# A nanobody against the bacterial protein COW36_15770

The starting design is a 125-residue nanobody that sits across a hydrophobic helical surface of its target, the UPF0178 protein COW36_15770, and reaches into the neighboring loops. All structures and binding outcomes here are computational estimates, and none has been measured.

Target: MSEDSAPPIWVDADACPKPVKEILYRACQRHRRPLILVANMPLNTPQSPWISTLQVEAGVDVADNAIAERVQAGELVISADIPLAADVVAKGALCLNPRGTLYTRDNIHHFLSMRNLFDELRSSEEIRGGPKPFSHKDRMAFANQLEKVLRR

Starting nanobody: QVQLVESGGGSVQAGGSLRLSCVASGDTFSTAAFGWFRQAPGKEREGVAALNPYGGSTYYADSVKGRFTVSLDNAKNTVYLQMNSLKPEDTALYYCAASIIERGPSGKIGDLFYWGQGTQVTVSA

The predicted pose of the binder on its target:
Amino acid sequence: MSEDSAPPIWVDADACPKPVKEILYRACQRHRRPLILVANMPLNTPQSPWISTLQVEAGVDVADNAIAERVQAGELVISADIPLAADVVAKGALCLNPRGTLYTRDNIHHFLSMRNLFDELRSSEEIRGGPKPFSHKDRMAFANQLEKVLRR
Amino acid sequence: QVQLVESGGGSVQAGGSLRLSCVASGDTFSTAAFGWFRQAPGKEREGVAALNPYGGSTYYADSVKGRFTVSLDNAKNTVYLQMNSLKPEDTALYYCAASIIERGPSGKIGDLFYWGQGTQVTVSA
Repeated sequence: MSEDSAPPIWVDADACPKPVKEILYRACQRHRRPLILVANMPLNTPQSPWISTLQVEAGVDVADNAIAERVQAGELVISADIPLAADVVAKGALCLNPRGTLYTRDNIHHFLSMRNLFDELRSSEEIRGGPKPFSHKDRMAFANQLEKVLRR
Repeated sequence: QVQLVESGGGSVQAGGSLRLSCVASGDTFSTAAFGWFRQAPGKEREGVAALNPYGGSTYYADSVKGRFTVSLDNAKNTVYLQMNSLKPEDTALYYCAASIIERGPSGKIGDLFYWGQGTQVTVSA
């Protein structure tokens, strides 16, 4: 019996774009790597021994907190939230943004520095429109970076 | 995706001026802020100036206040950094940066940041 189980991939399913979830479903099965979808409602997911859900209560940041609490070194988190990325990277995990940016211990301070600089200038009231289209190039950027991480 | 290309770097004597340009291309409609960062050898990258393209608000590091001016030409998608009264300590690789804010499917706000490759500024005594 192997002592090394494959490290899980964590994702806040309610915050994750559908094309990204579809890529994750295929990749976790191909790599035999657990995918844990955190959500506040029951999810319809593909039937697979590699795909599971963690149901949490509704609320601001509840899924993020659940991920940050449970994540361990060597694991992967899918998130666009830079504070969550910093928390999980501090525990020795990696964080991959849905648009293909990989946050690591080596680079997270640059992203925090940029966020801190821009945060005083930005207004949430200036956030425009609904969700942006997820182009083929966006899907390829995420899929390629995910594959690179999973083959480590 | 946003691409940023800096230009306008070079060598100048102390007291001189330079104007950096950064052309933004790609999906720029969601840009919440533009900024300039710099990195001197052996030092950490630091924020220099930033601009909100919608409200016109600006931010400057204390070390450059009164000497540097950030501005935007919306028609050209070009961000400028006017650098006056340059000092040797301003010597660095200068990067243009853009902040993109996206609202995800759950209404959650995500941050995306993009950098250019940088343009060198060298100020001799």

Numbering is sequential along each chain rather than by an antibody scheme. The binder's F37, A50 and F113 surround a patch formed by the target's M114, L117 and F118. In CDR3, D111 forms salt bridges with the target's R115 and R122, E102 with its R99, and K108 with its D12 and D64. CDR1 and CDR2 meet the target loop that runs from S124 to K132.

## CDR1 and the hydrophobic patch

What does F29T do in CDR1, where the binder's phenylalanine only grazes the target's R128? Predicted binding is essentially unchanged. Threonine grazes R128 too, although some CDR3 contacts lapse, including the salt bridge to the target's D12. The ring seems to contribute little in this pose, and the starting design stays.

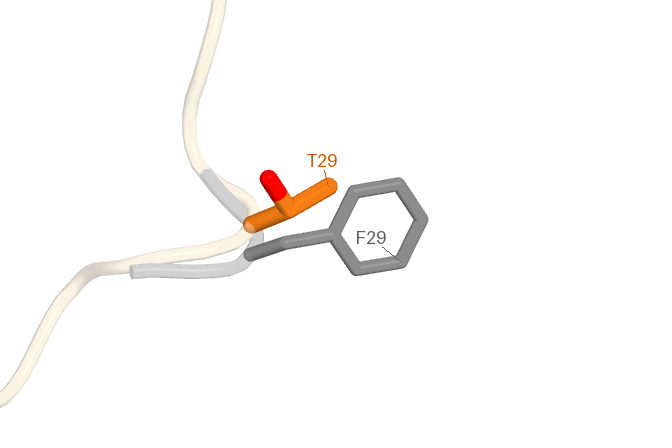
F29T, with no target residue near enough to draw; close-ups show old side chains in gray, new ones in orange and target residues in blue. Each close-up shows one of several predicted models, with close polar atoms joined by dashes; the text follows the consensus of the predictions, so the two can differ.

How does CDR3 respond to I101T, R103Y and G110R? The binder's I101 rests against the target's R122 and I127, while R103 brushes I127 and P131, and G110 brushes A80. The mutant is predicted to bind more weakly. It has no reliable placement, so lost hydrophobic surface at 101 and added bulk at 110 are only possible causes.

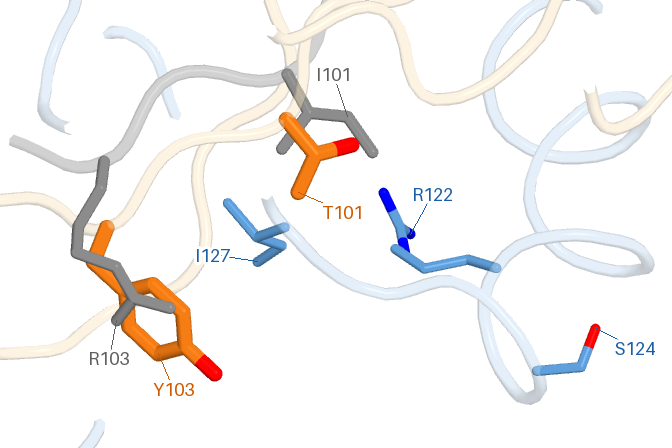
R103Y and I101T near the target's R122, S124 and I127.

What about A50I, G55H and F113W? The binder's A50 lies on the target's L117 and F118, G55 has no lasting contact, and F113 nestles among the target's I82, F111, M114, R115 and F118. Predicted binding is greatly reduced. The model cannot settle on a pose, perhaps because larger side chains crowd the patch.

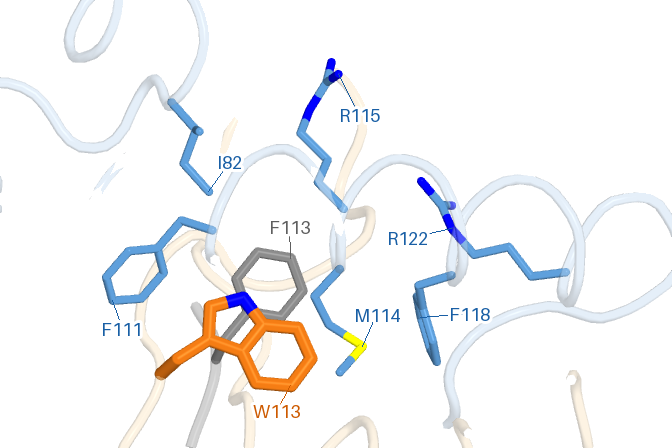
F113W among the target's I82, F111, M114, R115, F118 and R122.

And if F113M alters that same pocket residue, alongside A32E and Y114F? The binder's A32 leans on the target's R122, and Y114 has no regular partner. This combination is computed to be unfavorable, and its position is uncertain. Flexible methionine may fill the pocket less well than a flat ring, but the changes cannot be separated.

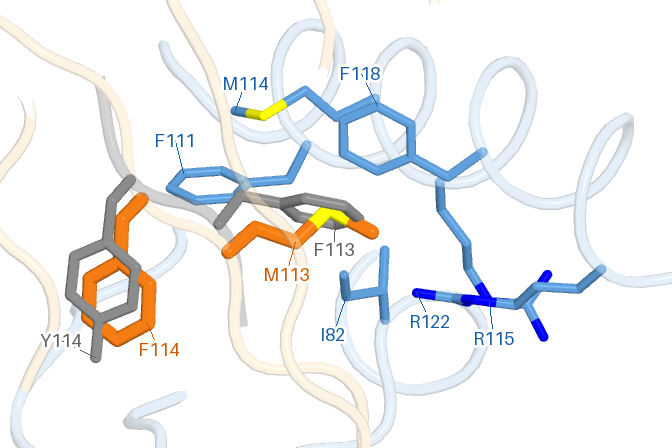
F113M and Y114F with the target's I82, F111, M114, R115, F118 and R122.

What follows from A32L, F34Y and D111L? The binder's A32 meets the target's R122, and F34 skims F118. Its D111 pairs with the target's R115 and R122, touches I82 and makes a backbone hydrogen bond to A80. Predicted binding is reduced, with no dependable pose. Leucine cannot balance the arginines' charge, which is one plausible cause.

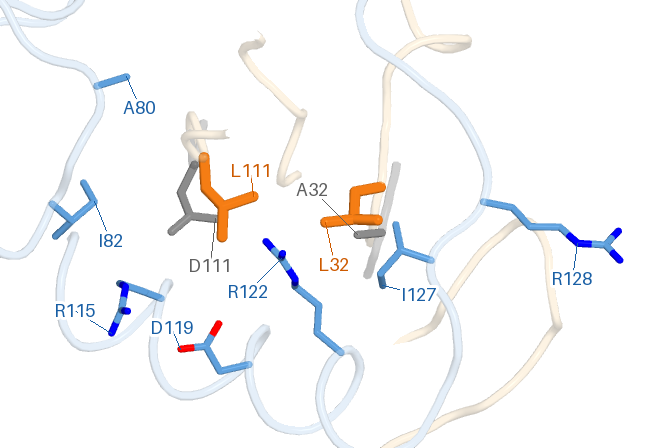
D111L and A32L near the target's A80, I82, R115, R122, I127 and R128.

## The base of CDR3 and the target's glycine-rich loop

What does Y114A do, at a binder position with no consistent target contact? The mutant is predicted to bind more tightly and becomes the best design so far. Alanine makes no contact either, but the binder's F29 now lies against the target's G129 and G130, and S30 against K132. A few contacts go, including the hydrogen bond from the binder's Y54 to the target's R128. The benefit is probably indirect, with the smaller residue letting the loops resettle.

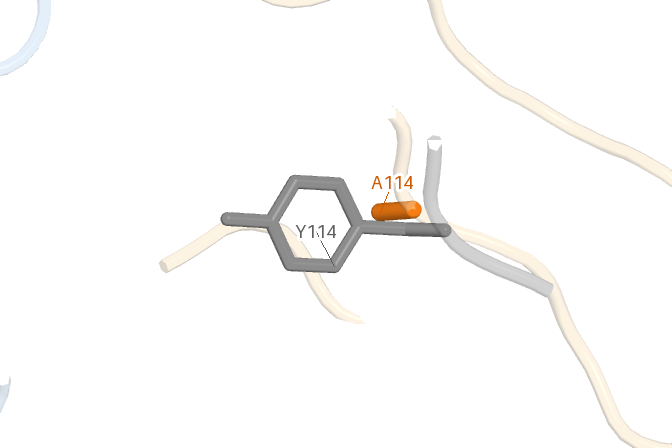
Y114A, with no target residue near enough to draw.

With the binder's F29 now on the target's G129 and G130, what does F29N do? It is computed to be unfavorable. Asparagine makes no lasting contact, and the binder's I100 and I101 lose their packing on the target's G130 to K132. Threonine was tolerated before Y114A, so the difference may lie in the shifted pose or in asparagine's greater polarity.

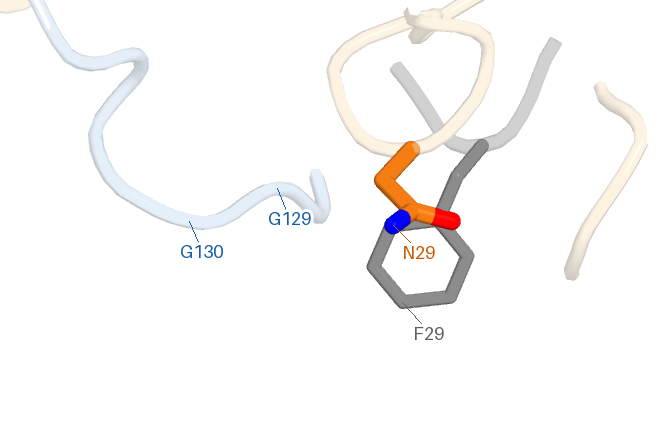
F29N beside the target's G129 and G130.

How do T31V, A32S and G104F fare together? The binder's T31 and A32 lightly touch the target's R128 and I127, respectively, and G104 has no steady partner. Predicted binding is improved, making this the best design so far.

F104 now covers the target's A15 and A80, S32 hydrogen-bonds to the backbone of R128, and V31 brushes R128 and G129. The binder's F29 leaves the glycines, while S30 gains a backbone hydrogen bond to the target's G130 and D27 a salt bridge to K132. Both hydrophobic burial and backbone bonding could help, and this mutant cannot distinguish them.

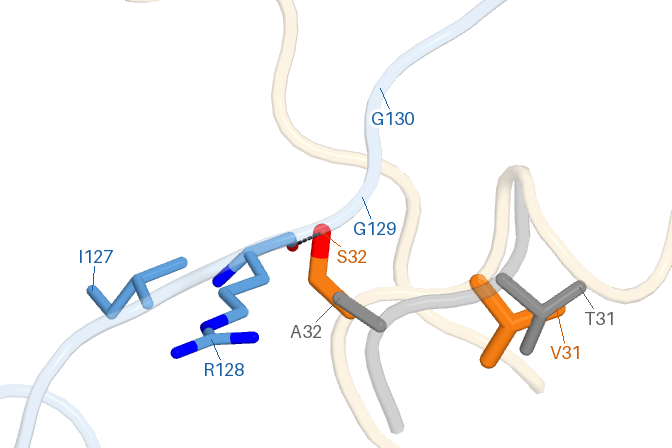
A32S and T31V along the target's I127, R128, G129 and G130.

What happens with Y54K in CDR2, where tyrosine lies against the target's R128? The mutant is predicted to bind more weakly. Lysine puts a positive charge beside the arginine, and the binder's S32 loses its bond to that residue's backbone. Repulsion and the loss of ring packing probably both contribute.

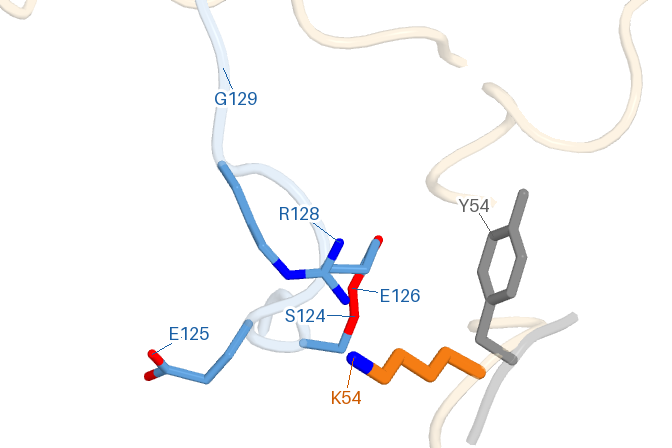
Y54K near the target's S124, E125, E126, R128 and G129.

What does the reversion S32A reveal about serine's hydrogen bond to the target's R128 backbone? Predicted binding stays about level, and the best design so far keeps S32. Alanine only skims the target's I127 and R128, and the binder's D27 loses its salt bridge to K132. Neither bond seems essential, suggesting that V31, F104 or both supplied the earlier gain.

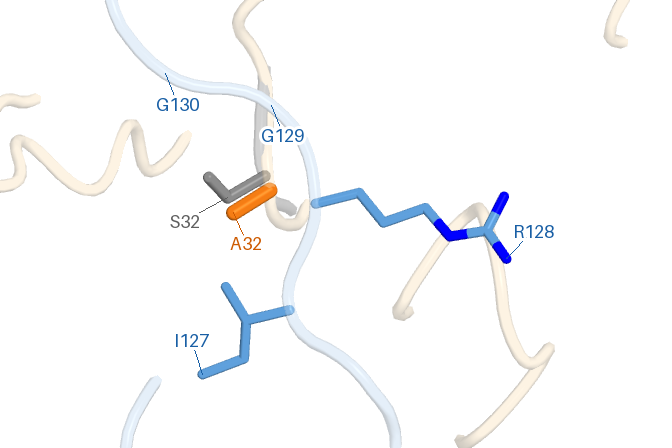
S32A beside the target's I127, R128, G129 and G130.

## The binder's face against the target helix

How do A50W, Y59K and A98W play out? The binder's A50 contacts the target's L117, F118 and L121, Y59 rests on L117 and E120, and A98 grazes F118. Predicted binding is reduced. K59 gains a salt bridge to the target's E120 and touches L121, but neither it nor W50 packs against L117, and W98 still only grazes F118. An exposed ion pair may be poor compensation for that packing, although no change is isolated.

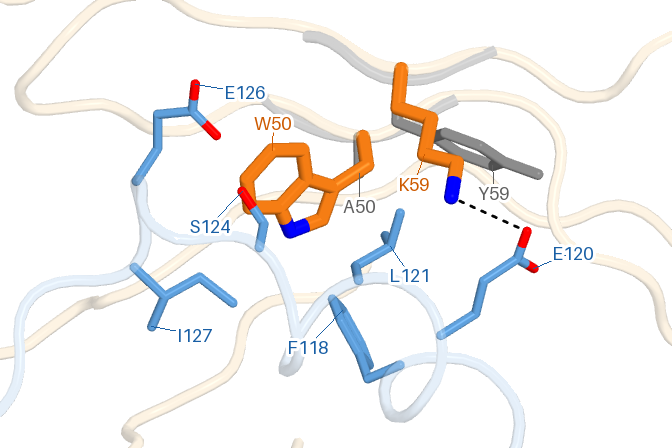
A50W and Y59K near the target's F118, E120 and L121, with the old binder laid onto the new pose.

What of G35Y, Y54W and E102T? The binder's G35 just reaches the target's F118, Y54 lies on R128, and E102 pairs with R99 and touches P131. This mutant is computed to be strongly unfavorable. No trustworthy pose emerges, leaving both added bulk and the removed salt bridge under suspicion.

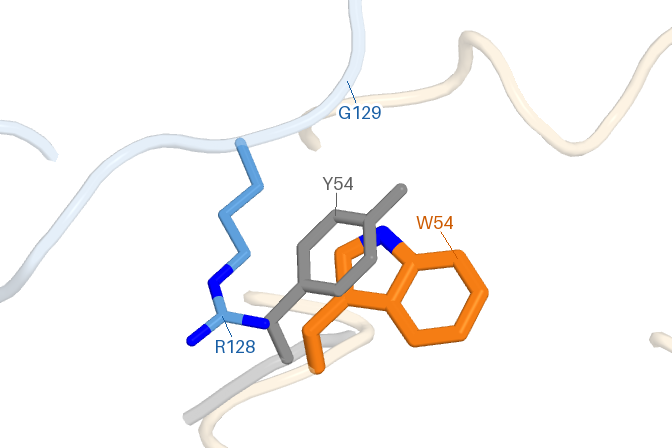
Y54W laid onto the earlier design's pose, beside the target's R128 and G129.

What do the charges of G35D, G56D and F113R bring? The binder's glycines lie at the edges of the target's F118 and E125, respectively, while F113 fills its pocket. Binding is predicted to be much weaker, and the placement is unresolved. Charges at 35 and 113 would face hydrophobic surface, and D56 could repel the target's E125.

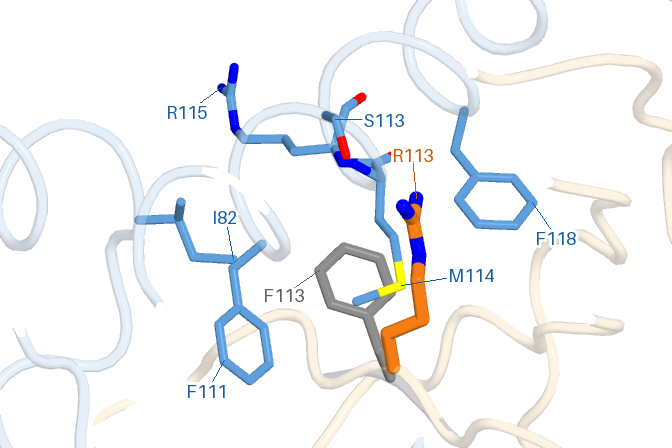
F113R laid onto the earlier design's pose, among the target's I82, F111, M114, R115 and F118.

What does G35Y do alone, replacing that faint contact with the target's F118? Predicted binding is sharply reduced, again without a reliable pose. This change could therefore account for the earlier mutant that contained it. There is probably little room for a side chain here, which would fit the G35D mutant too.

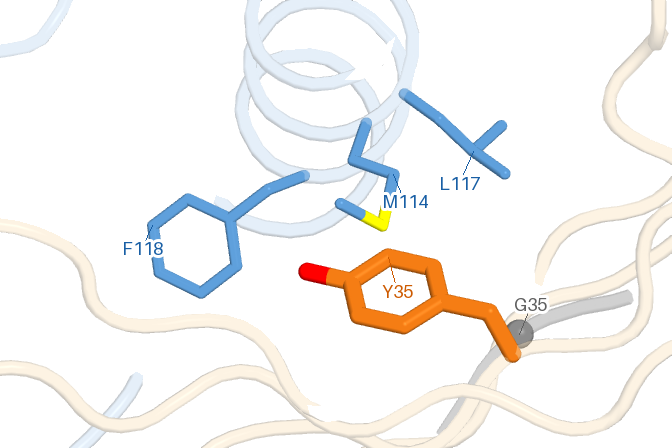
G35Y facing the target's M114, L117 and F118.

How about G56Y, L112I and F113M? The binder's G56 skims the target's E125, L112 rests on R99 and P131, and F113 occupies the pocket beside F118. The mutant is predicted to bind far more weakly and cannot be placed with confidence. Every replacement of F113 has accompanied a predicted loss, though always with other changes.

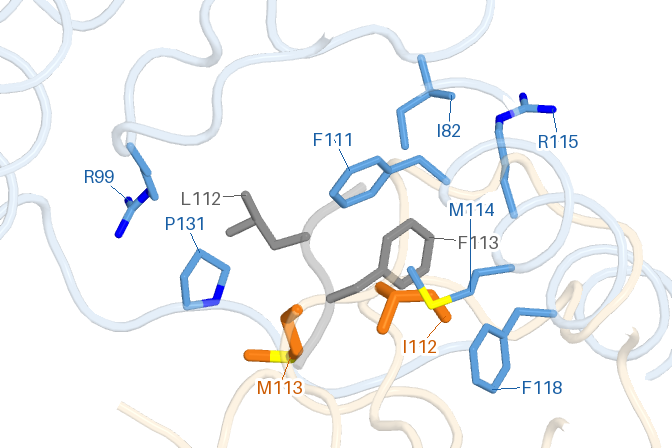
F113M and L112I laid onto the earlier design's pose, near the target's I82, R99, F111, M114, F118 and P131.

## Loop packing around the patch

What comes of V31I, S106G and L112S? The binder's V31 brushes the target's R128 and G129, S106 sits on D14, and L112 on R99 and P131. The set is computed to be unfavorable. I31 and S112 have no persistent contact, G106 hardly reaches D14, and CDR1 loses its hydrogen bonds to the target's R128 and G130. New contacts, such as the binder's Q1 with the target's D138, apparently do not offset the lost packing.

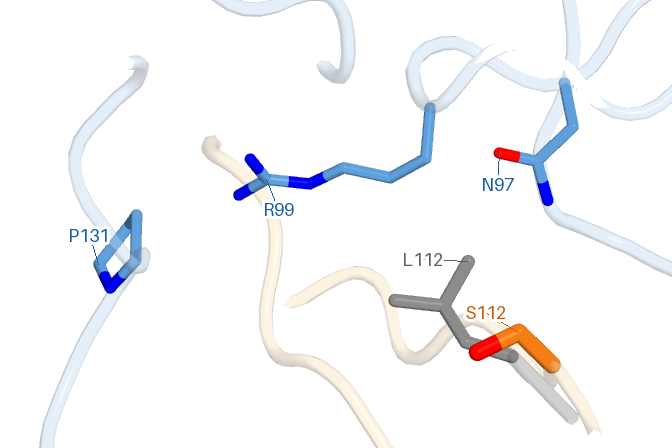
L112S near the target's N97, R99 and P131.

What is the effect of S30R, A98V and F104L? The binder's S30 bonds backbone to backbone with the target's G130, A98 grazes F118, and F104 covers A15 and A80. Predicted binding is greatly reduced. R30 rests on the target's P131 instead, V98 still only grazes F118, and L104 scarcely reaches the alanines. CDR1 also loses contacts with the target's R128 and K132, so the cost may be shared between the loops.

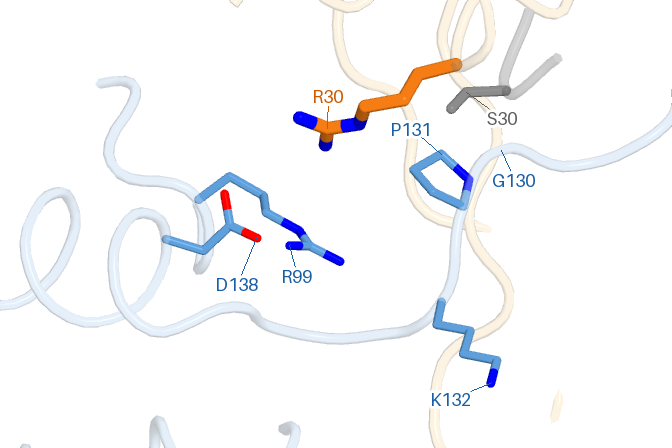
S30R near the target's R99, G130, P131, K132 and D138.

What does F34L do, where the binder's ring only skims the target's F118? The mutant is predicted to bind much more weakly. Leucine skims F118 just the same, so direct contact does not explain the result. CDR1 loses its interactions with the target's R128, G130 and K132, and the binder's D111 moves near the like-charged D81 of the target. F34 may support the loops from within the nanobody.

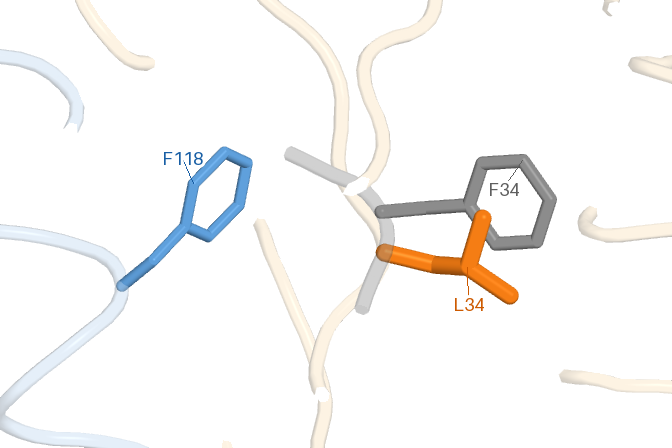
F34L beside the target's F118.

## The whole interface

The best design overall carries T31V, A32S, G104F and Y114A. It is predicted to bind much more tightly than the start, and its interface is modelled with moderate confidence.

Final nanobody: QVQLVESGGGSVQAGGSLRLSCVASGDTFSVSAFGWFRQAPGKEREGVAALNPYGGSTYYADSVKGRFTVSLDNAKNTVYLQMNSLKPEDTALYYCAASIIERFPSGKIGDLFAWGQGTQVTVSA

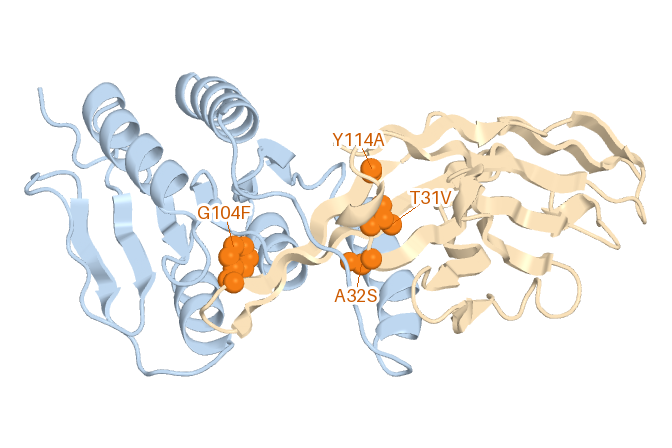
The final complex, with the target in pale blue, the binder in pale orange and side chains that differ from the start as orange spheres.

The predictions favor a close hydrophobic fit around the target's M114, L117 and F118. The binder supplies it with aromatic F37, Y59, F113 and W115 around small residues at 33, 35 and 50. At the rim, the favored design sets F104 on the target's A15 and A80, L112 on R99 and P131, and Y54 on R128. It also matches charges, with D111 facing the target's R115 and R122, E102 facing R99, and K108 facing D12 and D64. Most of these preferences are inferred from contacts or combined changes.

Single changes give firmer guidance. Away from direct packing, the predictions favor alanine over tyrosine at binder position 114 and phenylalanine over leucine at 34, while serine and alanine serve about equally at 32. They argue against asparagine at 29, bulk at 35, and a positive charge at 54 beside the target's R128.